User: The target is a bacterial pyridoxamine 5'-phosphate oxidase N-terminal domain-containing protein.

Target sequence: MNQDPTRPRPGTTSDAPRGPLSAEEQRVFFKRPLLARLATVAPDGAPYVAPLWYEWDEHDGSFWFVIRERARFMPHILREPRVCVSIASETPPYVRATVMGRAEIVDQPGQSDAWRPIAERMARAYVGERGPGYIDGTAHLPRWLVRVVPLAITTWRGGGWARRYTAGP

Starting minibinder: MKLTEEELANYTFDEALKVAGKDEEALKQARDGALPPPEADLGPEDEEEIYKWLDKQIEEFKK

Predicted complex (target, then binder):
Amino acid sequence: MNQDPTRPRPGTTSDAPRGPLSAEEQRVFFKRPLLARLATVAPDGAPYVAPLWYEWDEHDGSFWFVIRERARFMPHILREPRVCVSIASETPPYVRATVMGRAEIVDQPGQSDAWRPIAERMARAYVGERGPGYIDGTAHLPRWLVRVVPLAITTWRGGGWARRYTAGP
Amino acid sequence: MKLTEEELANYTFDEALKVAGKDEEALKQARDGALPPPEADLGPEDEEEIYKWLDKQIEEFKK
């Protein structure tokens, strides 16, 4: 479940223009607690994708991830830091972002508690008021703190099906 | 009572609990639809730990 403050209200329709998001629209979209899909490159060059919570930092445009020490894709990132993040709404109006970026390890498991304030904010956004309690209860489990620096961002808001599929004006 | 498809897609776990109240079917939906914590892509033992935490939250909520 996601908390989404931009969710259309009853009695309104999506009348935002189709196409790429403006800077302000991106700011609103990236603050939503939508599930990110993080793509990494496995040692044999194969793609690998896993779902994660994220936090977008509007000051520098970074995407932050807090990741358990034994997450299976962390060796991928340590070897090849180029990654892709996909974020999309799950219900209409459909909005999507593709973020090509480079992962930076800001803190290693066991190095410090720098991950914890970020994890607590994420947990509150994705879970609600009970979220930080999960972080407290699992604080003994080491985490990576990873920052993805965007190199390119592509966004799109759809307004409906393409005309050739709907057969209408 | 059941949570709607739109509620499940858009509510946080806390919001879903508040809508579900004491209704056991809706509470099960909230549990089963909760987004994984940031350590998704873990093994079965780690997922079991997450679901134990969710069950504990539901028990506390029902008090």

All structures and binding effects here are predicted from modelled interfaces, not measured.

True or false: L35K would boost the binder's predicted affinity for the target.

Reply: True, predicted affinity goes up. The starting design has no reliable placement on the target, whereas the new loop lysine rests against the target's L35 and Y126. Its long chain may supply nonpolar contact while keeping its charged tip in water. This candidate becomes the template.

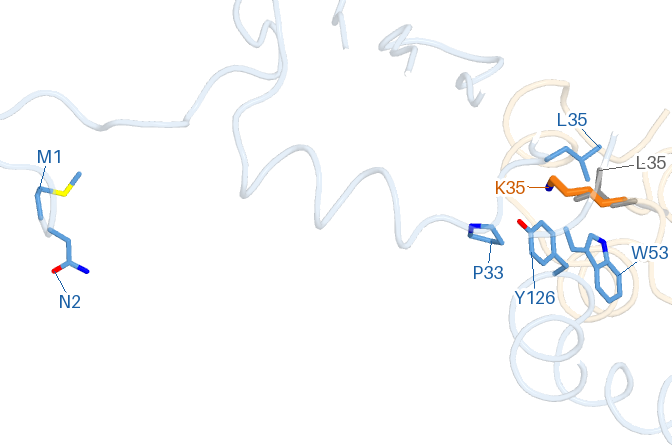
L35K near the target's P33, L35, W53 and Y126, with the old side chain gray, the new one orange and target residues blue. In every panel, a dashed line is a polar contact in that particular model; the text follows the consensus of the predictions, so the two can differ.

User: Is the F61I candidate expected to bind worse?

Reply: Yes, worse. Either residue, in the binder's fourth helix, only grazes the target's R130, so the contacts don't explain the drop.

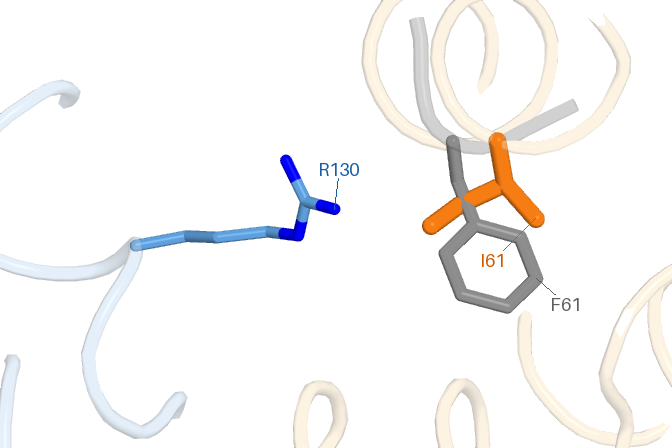
F61I beside the target's R130.

User: Imagine a candidate that differs from the template only by D14N. How would its predicted affinity compare?

Reply: Much lower. D14, in the binder's second helix, forms a salt bridge with the target's R130, lies against G128, and hydrogen-bonds to the backbone of V127, E129 and R130. With asparagine, no dependable binding mode emerges. The side chains are similar in size, so the negative charge probably matters.

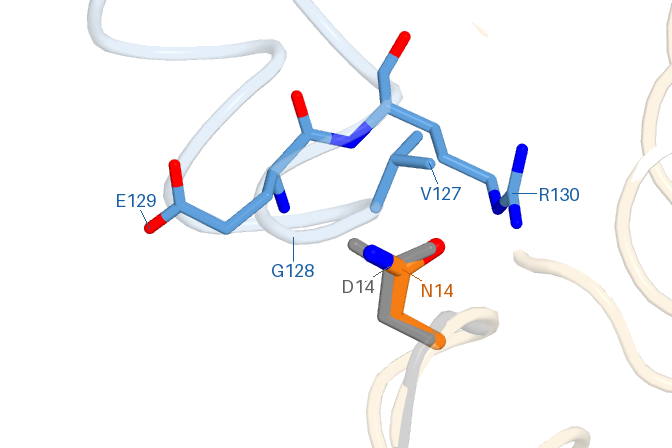
D14N with the target's V127, G128, E129 and R130.

User: Classify the predicted effect of P36I on binding as increased, decreased or unchanged.

Reply: Increased. The loop proline makes a backbone hydrogen bond to the target's W53, while isoleucine nestles against the target's W53, V127 and Y134. That hydrophobic contact plausibly outweighs the binder's P37 losing touch with Y134. P36I joins the template.

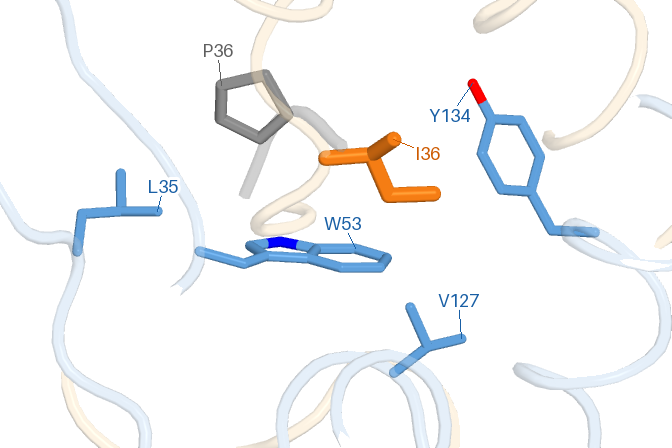
P36I among the target's L35, W53, V127 and Y134.

User: Is predicted binding impaired by D46L?

Reply: No, it's about the same. D46, in the fourth helix, forms salt bridges with the target's R68 and R70, while leucine merely brushes R68 and Y134. The binder's D41 also loses contact with the target's Y48. These interactions seem dispensable here, but the template keeps D46.

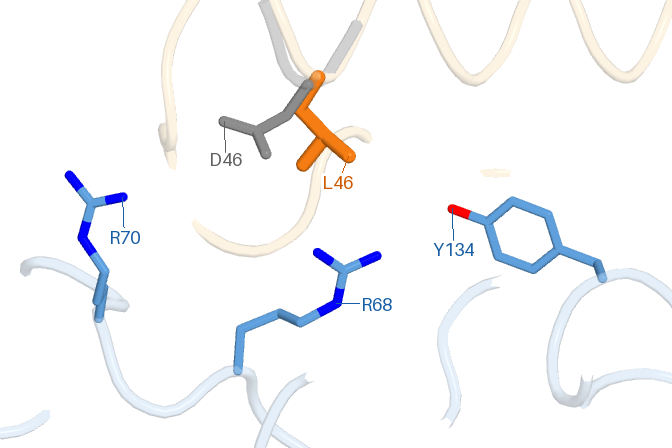
D46L near the target's R68, R70 and Y134.

User: True or false: F13S, D14I and E15M together would raise predicted affinity.

Reply: False; it falls sharply, and the binder has no convincing placement. In the template's second helix, F13 lies against the target's V127 and R130, D14 pairs with R130, and E15 makes no lasting contact. Removing both the ring and the charge is a likely cause, though the substitutions can't be weighed separately.

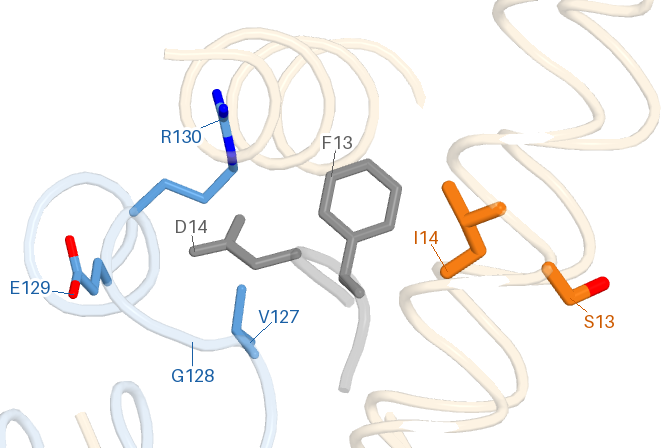
D14I and F13S, laid onto the template's pose, with the target's V127, G128, E129 and R130.

User: Is the A40G candidate predicted to bind worse?

Reply: No, better. The loop alanine lightly touches the target's A71 and R72, and glycine is just as lightly in touch with L52, A71 and F73. Next door, though, the binder's E39 gains a backbone-to-backbone hydrogen bond with the target's R68. Glycine's flexibility may let the loop settle against that strand. A40G is carried forward.

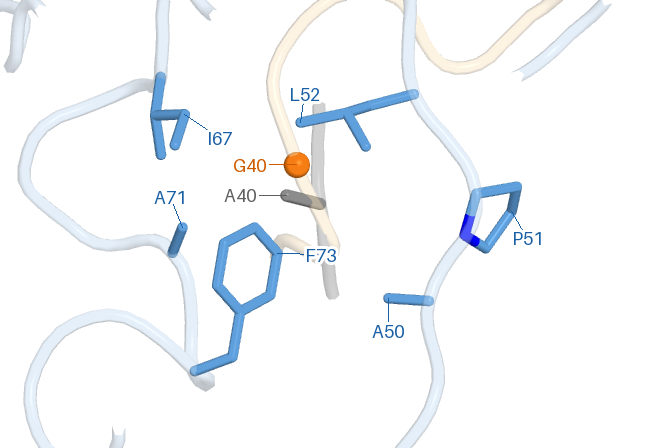
A40G surrounded by the target's A50, P51, L52, I67, A71 and F73.

User: Suppose the only change to the template is Q57D. How does predicted affinity compare?

Reply: It is far lower. Q57, in the fourth helix, touches and hydrogen-bonds to the target's R130. Aspartate makes a salt bridge there instead, and the binder's T12 and W53 gain contacts, but its F13 comes away from R130. Perhaps a second acid alongside D14 disturbs the arrangement around that arginine. An added salt bridge guarantees nothing.

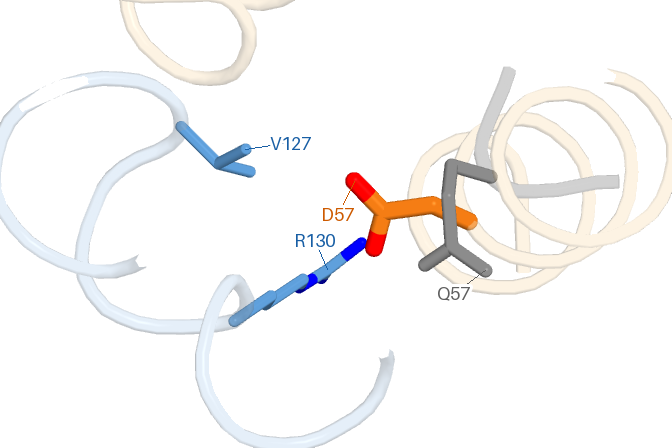
Q57D with the target's V127 and R130.

User: Is predicted binding increased, decreased or unchanged by K35Y, E39Q and D46Y together?

Reply: Greatly decreased. Tyrosine at 35 touches the target's L35 and P51 but lacks lysine's contact with Y126 and backbone bond to the target's W53. E39Q reduces a salt bridge with the target's R143 to a hydrogen bond, and D46Y trades one with R70 for contact with R68. The binder's E49 gains a salt bridge to R68, while its N10, P37 and L42 lose contacts. No single substitution can be blamed.

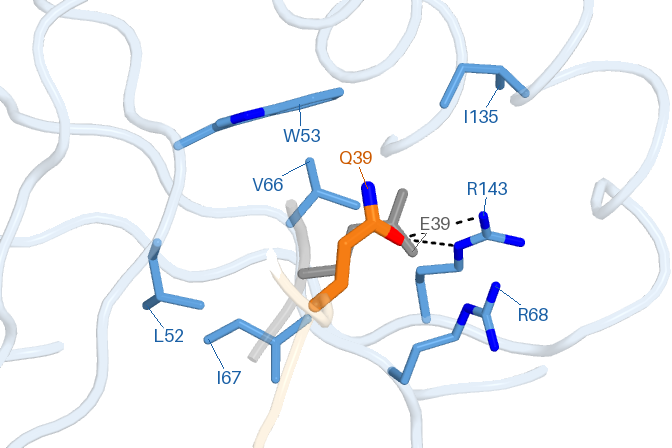
E39Q near the target's L52, W53, V66, I67, R68, I135 and R143.

User: Do E5K, Y11K and K35N together impair predicted binding?

Reply: Yes, severely. Position 5, in the first helix, loses a faint contact with the target's T91, and loop position 11 has no steady partner either way. Asparagine at 35 keeps the contacts with the target's L35 and W53 but not Y126, and the binder's N10 loses its hydrogen bond to the target's R32. The shorter side chain at 35 is a suspect, but isn't isolated here.

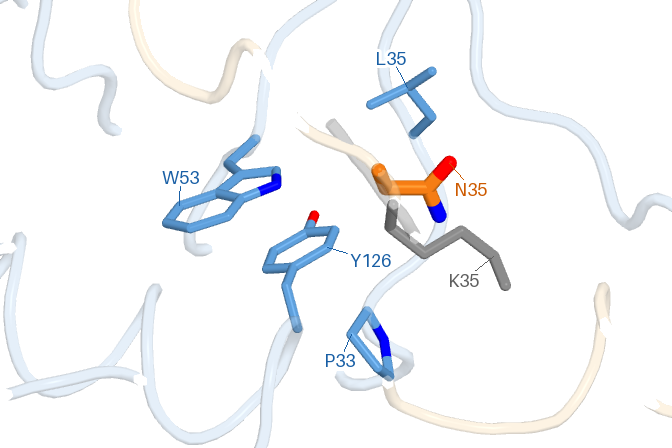
K35N with the target's P33, L35, W53 and Y126.

User: True or false: combining T12W, G43E and W53M would strengthen predicted binding.

Reply: False; it weakens greatly, leaving no trustworthy pose. In the template, loop residue T12 sits against the target's Y126 and V127, and G43 has no steady contact. The binder's W53, in the fourth helix, covers the target's V127, R130 and Y134. Crowding at 12 and the lost ring at 53 could each contribute.

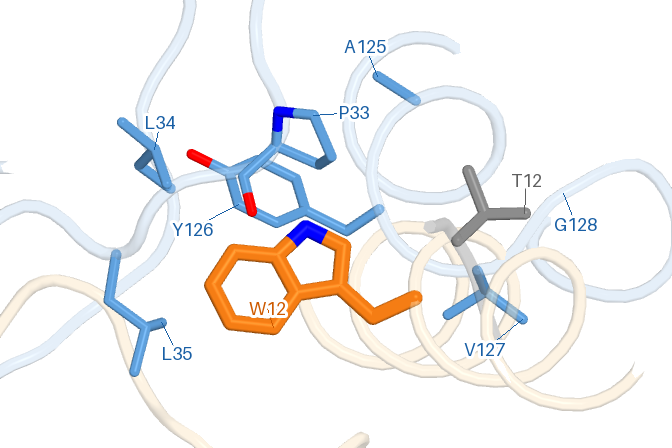
T12W, laid onto the template's pose, near the target's P33, L35 and A125 through G128.

User: Will the F13M candidate bind worse in the predictions?

Reply: Yes, worse. Methionine keeps the side-chain contact and backbone hydrogen bond with the target's V127 but no longer meets R130. Despite gains at the binder's T12 and W53, its K35 and L42 lose contacts too. A flat aromatic ring probably suits the arginine better than a flexible chain does.

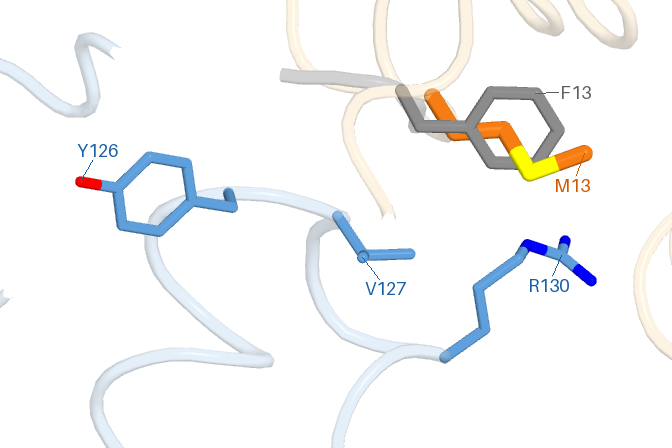
F13M against the target's Y126, V127 and R130.

User: Picture the template with only D14E. How would its predicted affinity compare?

Reply: Roughly unchanged. Glutamate reproduces the salt bridge with the target's R130 and the hydrogen bonds to the neighbouring backbone, with small shifts elsewhere. Set beside D14N, this suggests that charge matters more than exact length. The template retains D14.

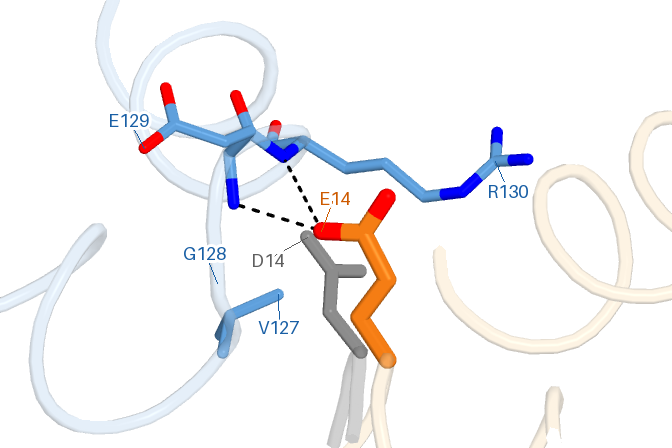
D14E with the target's V127, G128, E129 and R130.

User: How would you classify predicted binding after K35V: increased, decreased or unchanged?

Reply: Decreased, by a lot. Valine only skims the target's L35, W53 and Y126, which lysine engages properly, and the binder's N10 and L42 lose hydrogen bonds to the target's R32 and R72. Since the original leucine also fares poorly, hydrophobicity alone seems insufficient. Lysine's reach and charged tip may both count.

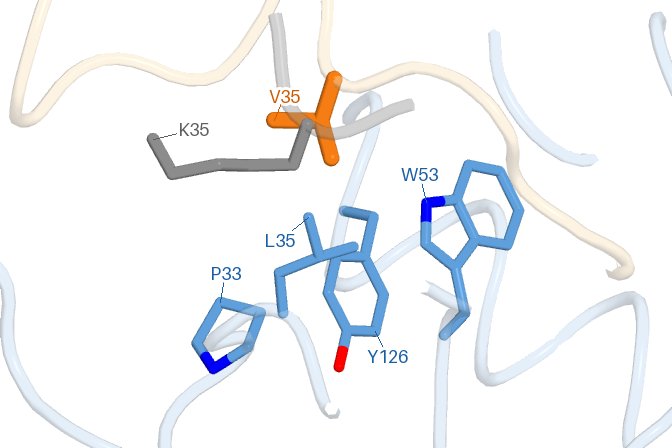
K35V near the target's P33, L35, W53 and Y126.

User: Is predicted binding impaired by F13I?

Reply: Yes, heavily. Isoleucine still touches the target's V127 and makes backbone hydrogen bonds with Y126 and V127, but like methionine it misses R130. The binder's L42 also loses its bond to the target's R72. This strengthens the case for a ring at 13, though it doesn't explain why isoleucine fares worse than methionine.

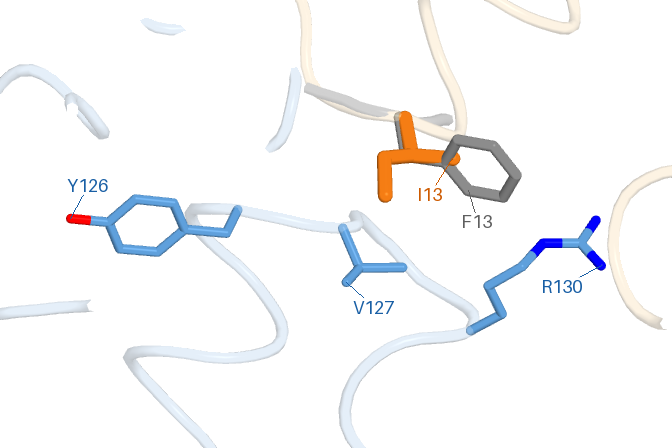
F13I beside the target's Y126, V127 and R130.

User: True or false: T12Y would improve predicted affinity.

Reply: False; it drops steeply. Threonine fits against the target's Y126 and V127, whereas with tyrosine no credible pose is found. There may be too little room for a large ring just ahead of F13 and D14, which would also fit the candidate containing T12W.

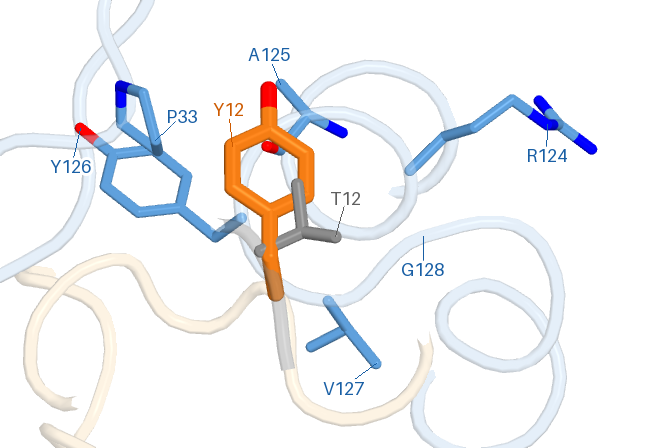
T12Y, laid onto the template's pose, with the target's P33 and R124 through G128.

User: Is a candidate with E5N, E24D and E47M expected to bind worse?

Reply: No, better. Position 5 grazes the target's T91 before and after, while 24 and 47, in the third and fourth helices, have no steady target contact. The binder's L42 even loses its backbone bond to the target's R72. The contacts don't account for the gain, and all three substitutions enter the template with the credit unassigned.

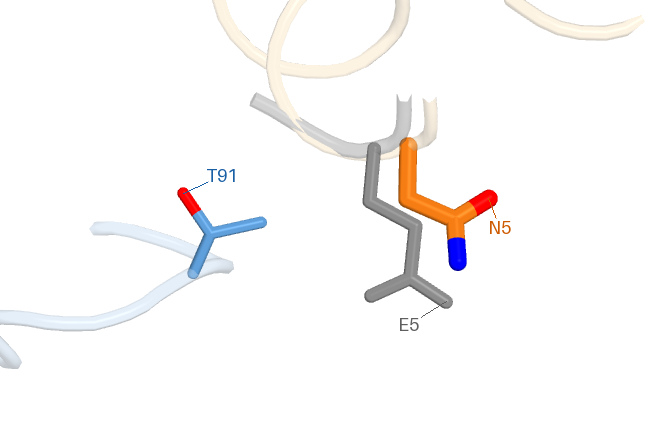
E5N near the target's T91.

User: Imagine adding N10S, K35R and E39G to that template. How would predicted affinity compare?

Reply: It would be far lower. Serine loses the hydrogen bond from N10, in the first helix, to the target's R32. Arginine keeps most of lysine's contacts but not the one with the target's L35. Glycine only brushes the target's P51, giving up E39's hold on V66, I67, R68, Y134 and R143. That is the broadest loss, and new contacts at the binder's I36 and P37 evidently don't compensate, but the substitutions' separate effects are unknown.

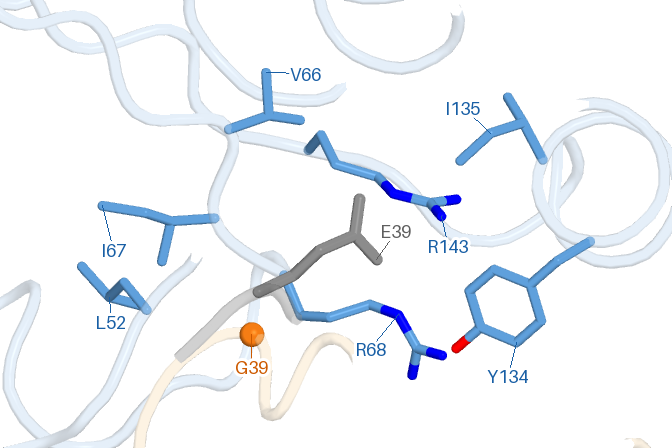
E39G among the target's L52, V66, I67, R68, Y134, I135 and R143.

User: Which design comes out best, and what does this target want from a binder?

Reply: The best carries E5N, E24D, L35K, P36I, A40G and E47M. It is predicted to bind far better than the start, with a confidently modelled interface.

Final sequence: MKLTNEELANYTFDEALKVAGKDDEALKQARDGAKIPPEGDLGPEDMEEIYKWLDKQIEEFKK

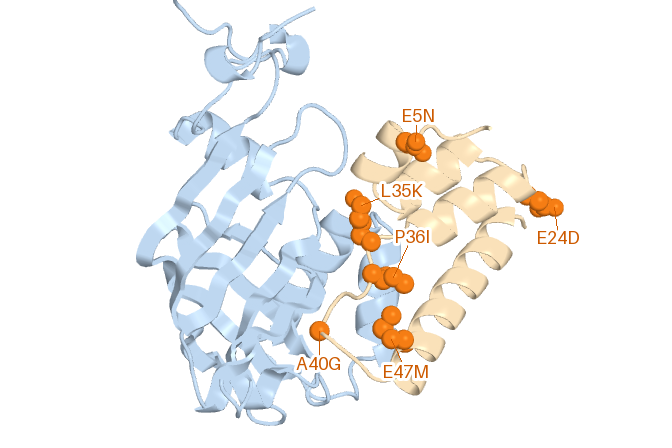
The final complex, with the target pale blue, the binder pale orange and side chains that differ from the start as orange spheres.

The predictions favor a close fit around the target's Y126 through R130: a compact threonine at binder position 12, phenylalanine at 13, either acid at 14, and glutamine at 57. The binder's L17, I50 and W53 add nonpolar contact around the target's R130 and Y134, though none is tested alone.

In the binder's long loop, they favor lysine at 35, isoleucine at 36 and glycine at 40, although I36 has no steady contact in the final model. P37 and P38 meet the target's P51 and W53, E39 pairs with R68's backbone and R143's charge, and D41 hydrogen-bonds to Y48, R72 and F73. These roles, like the bond from N10 to the target's R32, rest on modelled contacts rather than single substitutions. The salt bridges of the binder's D46 appear optional.

The predictions argue against bulky rings at 12, aliphatic replacements at 13, a neutral residue at 14, leucine or valine at 35, aspartate at 57, and isoleucine at 61.